# Nanobody substitutions against a SWIM-type domain

An arginine on a helix of the target, held between two aspartates of the binder, is the most distinctive residue of this site. Nearby lie hydrophobic helix residues, a strand and two loop phenylalanines. The target is a SWIM-type domain-containing protein from Sulfolobaceae, possibly a single domain of it, and the binder is a nanobody.

Target sequence: MIIITSINNNIVEGLVGARCAAGHYKVKIKINEFKIVDSECECGQKFCRHTVQLYLHYMRVKNNVNHHKTIG

Starting nanobody: QVQLQESGGGLVQAGGSLRLSCTTSGFTFRPYAMSWFRQAPGEEREFVGAIDFDDGDTYYADSVKGRFTISRDNAKNTFYLQMNSLKTEDTAVYYCAALAFNPRAGQLEIYWGQGTQVTVSS

In silico complex, binder last:
């Protein structure tokens, strides 16, 4: 399960479910255009599978998020 | 030297189907994910879909969900986009992209193919 918790400019934060455990990892990625330029994950590894999962989830939904940005 | 090569583009009538292929070579590490993007004239490049190479999960933009299918053949380092029920708004240059670790730069990189034209006529 992947949940985006924050989008602020080029920084995306989320919760990424562990594959074989009930918990989640807090993940933060910084994106420039289509490239991940920095990342943090509670698993302790940079550029881990959790950062990739958050990235792909964000890419899938970002046009919808951009279209809904005017929600007042 | 990293290379991505798309093939399978062409002209097709609306309602028809095409299968795009992307063959990869030259990666030091297996890509984390492979993606398809597309760009129509005058538009920004947009995400079409991706496959996560770790768990095999697929991701699709809402505009193509249910019509496009991503698959892979690990033995051939080939990545596919099956496009069904094509519409004129699917007309675009389609790009294969790989998300992979560059050990020299110490960071994730996106590697792009050259693109293949898909034209859907009414």
């Amino acid at each position: 399960m992947i949940i985006i918790t924050s989008i602020n400019n080029n920084i995306v934060e989320g919760l990424v479910g562990a594959r074989c455990a009930a918990g989640h990892y807090k993940v933060k990625i910084k994106i420039n255009e289509f490239k991940i330029v920095d990342s943090e994950c509670e698993c302790g590894q940079k550029f881990c599978r959790h950062t990739v999962q958050l990235y792909l989830h964000y890419m899938r939904v970002k046009n919808n998020v951009n279209h809904h940005k005017t929600i007042g | 030297q990293v290379q991505l090569q798309e093939s399978g583009g062409g002209l097709v009538q609306a309602g028809g189907s095409l299968r795009l292929s992307c063959t990869t070579s030259g990666f030091t590490f297996r890509p984390y994910a492979m993606s398809w993007f597309r760009q129509a004239p005058g538009e920004e490049r947009e995400f079409v879909g991706a496959i996560d190479f770790d768990d095999g999960d697929t991701y699709y933009a809402d505009s193509v969900k249910g019509r496009f299918t991503i698959s892979r053949d690990n033995a051939k380092n080939t990545f596919y986009l099956q496009m069904n029920s094509l519409k004129t708004e699917d007309t675009a240059v389609y790009y294969c992209a790989a998300l992979a670790f560059n050990p020299r730069a110490g960071q994730l990189e996106i590697y792009w193919g050259q693109g293949t034209q898909v034209t859907v006529s009414s």

Numbering runs sequentially along each chain and follows no antibody scheme. Every structure here is predicted, and every effect is computed from the modelled interface rather than measured.

At the start, binder D54 and D55 in CDR2 form salt bridges with that arginine, R49. Binder A33 and Y59 meet target L56, while binder F37, I110 and W112 gather around target F34. Both chains have an F47, so keep the two apart. We compare each candidate with the incumbent, the best design so far.

## Candidate 1: Q107T

Note that Q107T leaves predicted affinity as is. This CDR3 glutamine rests against target F47, and the shorter threonine does too. A few interactions disappear elsewhere, including the hydrogen bond from binder Y32 to the target backbone, at no evident net cost. The starting design stays the incumbent.

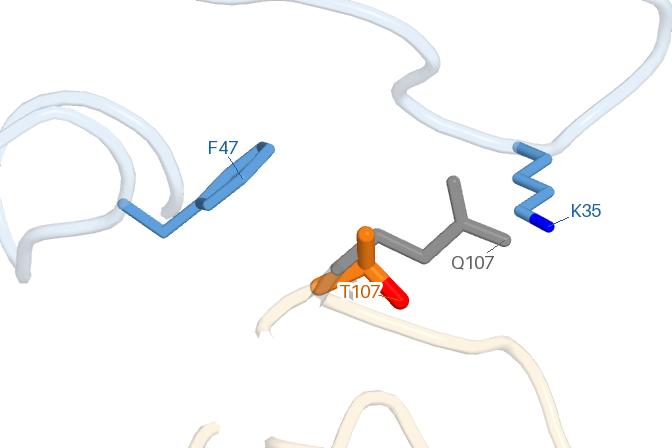
Q107T near target K35 and F47, with the old side chain gray, the new one orange and target residues blue. Only one of the repeated predictions is pictured each time, with dashes for its possible hydrogen bonds; the text goes by what most predictions agree on, which may be fewer bonds.

## Candidate 2: Q107P

If we introduce Q107P, we see steady binding in the prediction. Proline also reaches target F47, although binder L108 loses that contact and binder L99 leaves target V52. The loop seems to tolerate a rigid residue in this setting, but we keep glutamine.

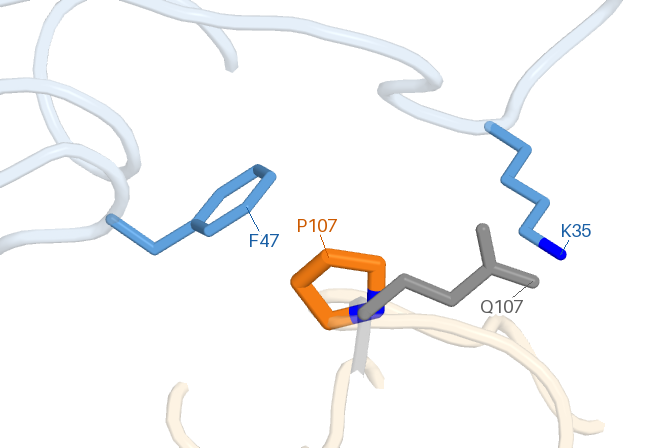
Q107P beside target K35 and F47.

## Candidate 3: E109I

Grafting E109I onto the incumbent leaves its modelled grip unchanged. The CDR3 glutamate pairs with target K35, whereas isoleucine finds no lasting partner. Either that salt bridge is worth little, or gains such as a hydrogen bond from binder D52 to target Q53 offset it. Glutamate stays.

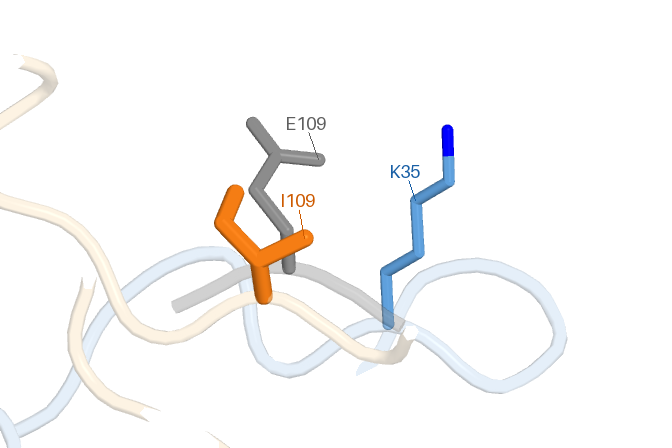
E109I with target K35.

## Candidate 4: A50M

A50M probably impairs binding severely, according to the prediction. The CDR2 alanine only grazes target L56, and with methionine the nanobody cannot be placed reliably on the target. There may be too little room for a long side chain, and alanine is retained.

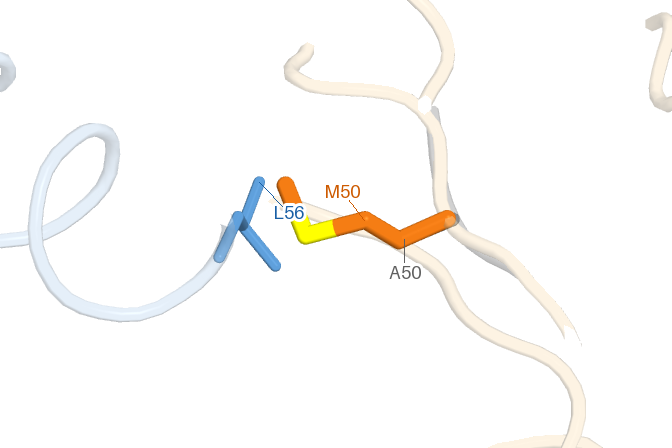
A50M near target L56, with the variant laid onto the earlier design's pose.

## Candidate 5: E109W

E109W is expected to weaken binding greatly. Tryptophan removes the charge that pairs with target K35, and no dependable binding arrangement emerges. Since isoleucine gives up the same charge harmlessly, the bulky ring is the likelier cause. The incumbent stands.

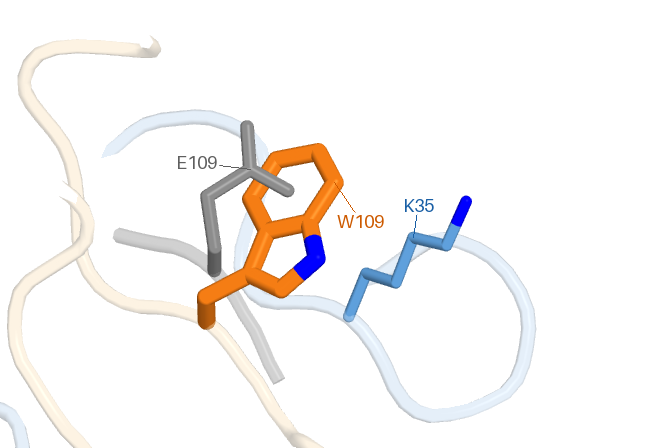
E109W with target K35.

## Candidate 6: A33S

Where A33S is made, computed affinity falls sharply. The CDR1 alanine sets its methyl group against target L56, while the serine variant yields no trustworthy complex. A hydroxyl plausibly pays to shed water in this hydrophobic spot and gets no hydrogen bond in return. We keep alanine.

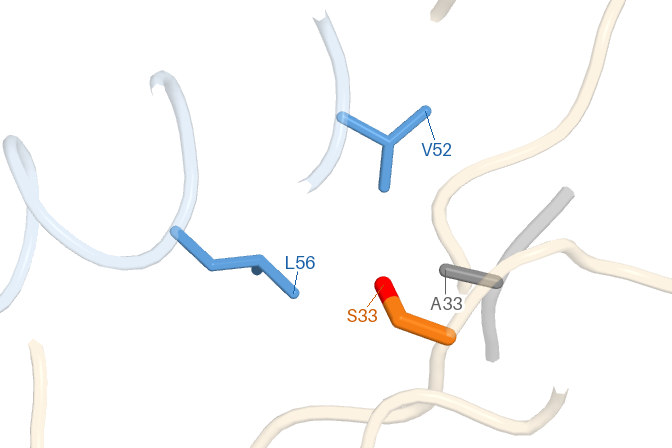
A33S beside target V52 and L56.

## Candidate 7: G106N

Note that G106N improves predicted affinity. Glycine and asparagine both merely brush target F47 from CDR3, so contacts do not explain the gain. One possibility is that replacing flexible glycine steadies the loop. This candidate becomes the incumbent.

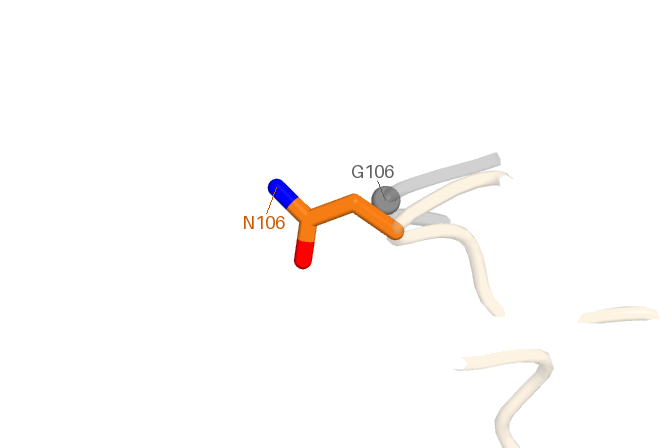
G106N, with no target residue close enough to be drawn.

## Candidate 8: Y59L

If we introduce Y59L, the prediction shows tighter binding. The CDR2 tyrosine lies against target L56, H57 and R60, and leucine keeps L56 and R60. Elsewhere, binder Y32 gains target C48 and R49, binder F47 takes over from A33 against target L56, and binder Q107 and E109 lose their polar links to target K35.

Leucine suits a neighbouring leucine and the aliphatic stem of an arginine, but the benefit may come from the wider repacking. Y59L joins G106N in the incumbent.

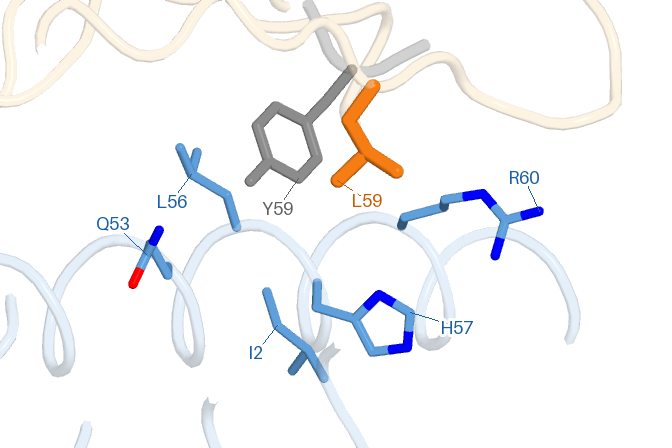
Y59L among target Q53, L56, H57 and R60.

## Candidate 9: E109P

Grafting E109P onto the incumbent loosens its modelled grip. Neither residue holds a stable target contact here, but binder F47 comes away from target L56. Proline restricts the backbone and lacks an amide hydrogen, so it may distort CDR3. It is not carried forward.

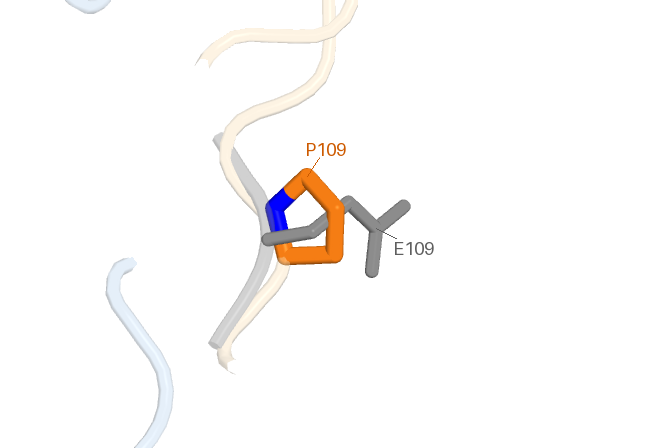
E109P, with no target residue near enough to be shown.

## Candidate 10: N106G

N106G probably impairs binding heavily, judging by the prediction. Restoring glycine, now alongside L59, removes a faint touch on target F47, and the nanobody shifts on the target. So large an effect from so slight a contact supports a role in loop shape. Asparagine stays.

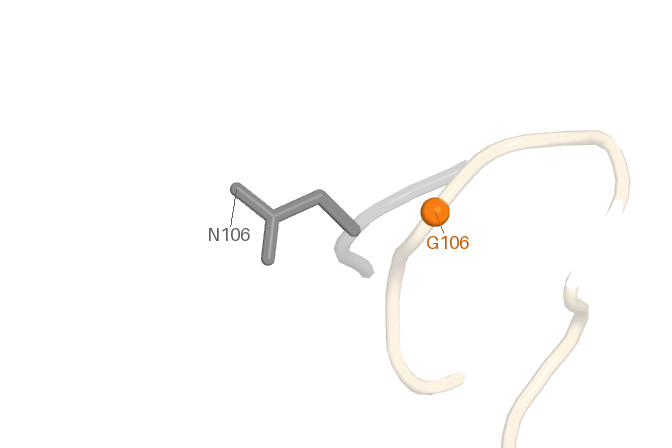
N106G, with the old binder laid onto the new pose and no target residue close enough to be drawn.

## Candidate 11: I110M

I110M is expected to improve binding. In the incumbent, this CDR3 isoleucine leans on target Y55, whereas methionine spans both F34 and Y55. Its longer, flexible, sulfur-containing chain plausibly fits well between aromatic rings.

Binder L108 also gains a backbone-to-backbone hydrogen bond with I36 on the target strand, binder Q107 meets target V37, and binder A33 returns to target L56. The incumbent now carries Y59L, G106N and I110M.

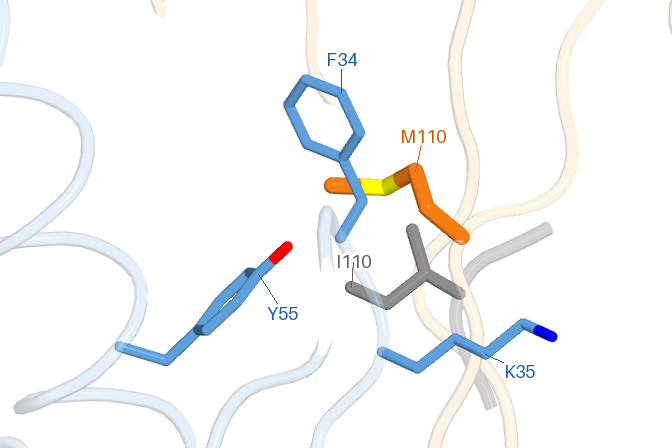
I110M with target F34, K35 and Y55.

## Candidate 12: E109P alongside M110

Where E109P is made in this incumbent, computed affinity slips. Glutamate now lies along target K35, and proline gives up that contact. The salt bridge from binder D55 to target R49 also goes, as does the contact of binder Q107 with target V37. Proline hurts whether or not glutamate has a partner, which again suggests a backbone effect. We keep E109.

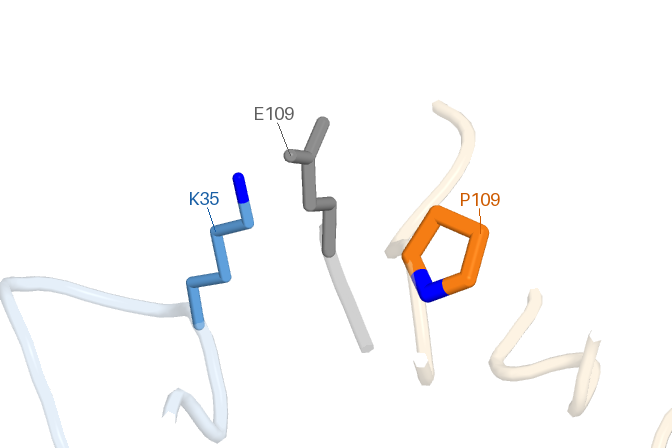
E109P beside target K35.

## Candidate 13: Q107P alongside M110

Note that Q107P now weakens predicted affinity drastically. Glutamine sits against target V37, and the proline variant has no reliable placement. The same substitution is neutral in the starting design, where this position contacts target F47. Perhaps CDR3, now hydrogen-bonded to the strand, needs a shape that proline cannot adopt. Glutamine stays.

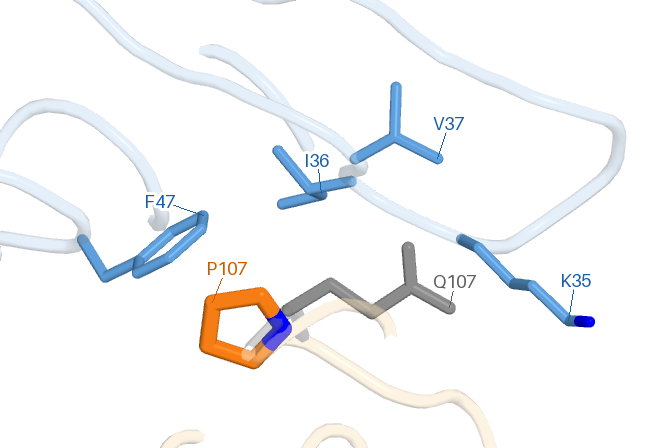
Q107P near target K35, I36, V37 and F47, with the variant laid onto the earlier design's pose.

## Candidate 14: L108W

If we introduce L108W, we see looser binding in the model. The CDR3 leucine touches target I36 and F47. Tryptophan keeps both, adds target T51 and V52, and hydrogen-bonds to target S39.

However, the backbone bond to I36 is lost, and binder Q107, E109 and M110 let go of target V37, K35 and F34, respectively. The large ring appears to win its contacts by prying its neighbours away. Leucine is retained.

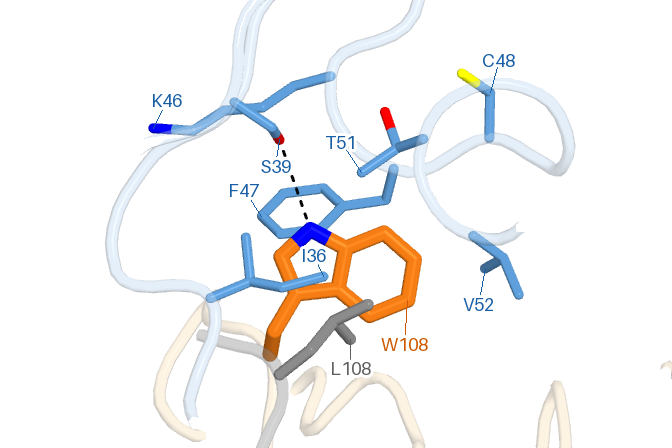
L108W among target I36, S39, F47, T51 and V52.

## Candidate 15: L59W

Grafting L59W onto the incumbent leaves its predicted grip about the same. Tryptophan holds target L56 and trades R60 for Q53, while the backbone of binder Y60 loses its hydrogen bond to target R60. Because tryptophan matches leucine, smaller size alone cannot explain leucine's advantage over tyrosine. L59 stays.

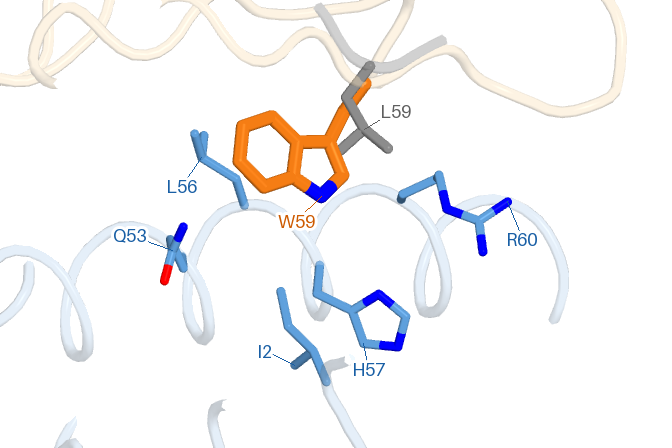
L59W among target Q53, L56, H57 and R60.

## Candidate 16: Q107I

Q107I probably makes no difference to binding, as modelled. Isoleucine keeps glutamine's contact with target V37 and adds one with K35. The side-chain amide therefore seems dispensable, and the incumbent is unchanged.

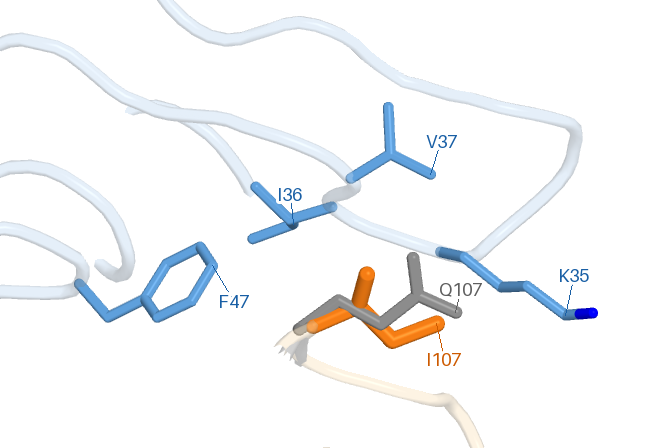
Q107I with target K35, I36, V37 and F47.

## Candidate 17: N106V

N106V is expected to leave binding as is. Both residues only skim target V37 and F47. That polar and hydrophobic side chains serve equally fits the idea that avoiding glycine is what matters. We keep asparagine.

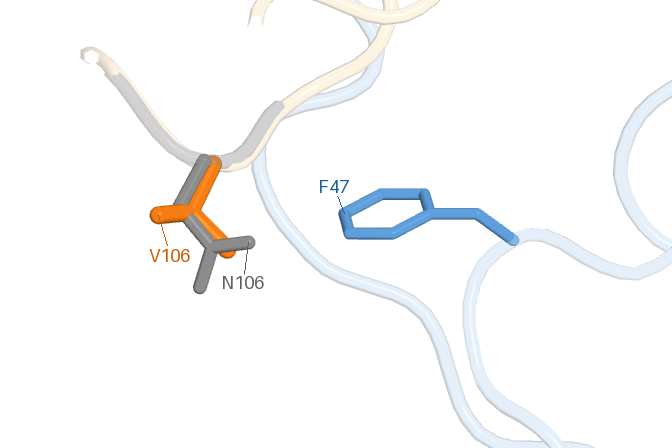
N106V near target F47.

## The best design

The best design is candidate 11, carrying Y59L, G106N and I110M. It is predicted to bind far better than the start, and its interface is modelled with moderate confidence.

Final nanobody: QVQLQESGGGLVQAGGSLRLSCTTSGFTFRPYAMSWFRQAPGEEREFVGAIDFDDGDTLYADSVKGRFTISRDNAKNTFYLQMNSLKTEDTAVYYCAALAFNPRANQLEMYWGQGTQVTVSS

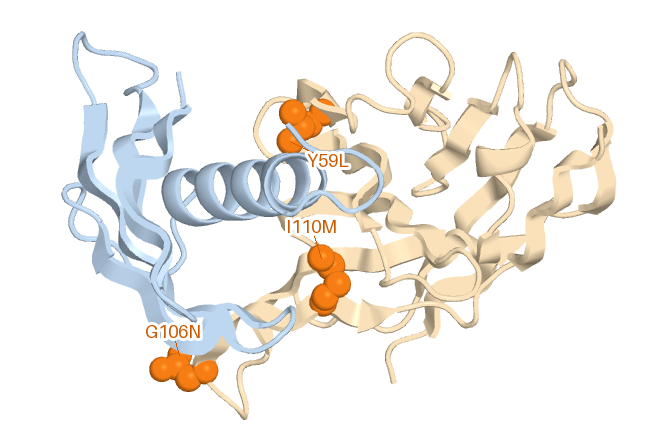
The whole final complex, with the target pale blue, the binder pale orange and side chains that differ from the start as orange spheres.

## What this target wants from a binder

Around target L56, the predictions favor small, nonpolar alanines at binder positions 33 and 50, with leucine or tryptophan ahead of tyrosine at 59. Binder D54 and D55 pair with target R49, and binder D62 with target R60, although no candidate tests these charges.

Along the target strand, they favor leucine at binder 108, with its backbone bonded to target I36, and methionine at binder 110, bridging target F34 and Y55. Binder 106 does well with asparagine or valine, and 107 accepts glutamine or isoleucine. The charge at binder 109 appears optional, at least in the starting design.

On the binder, the predictions argue against serine at 33, methionine at 50, glycine at 106, tryptophan at 108 or 109, and proline at 109 or, in the best design, at 107. Overall, they favor side chains that fit the hydrophobic surface while leaving CDR3 seated against the strand.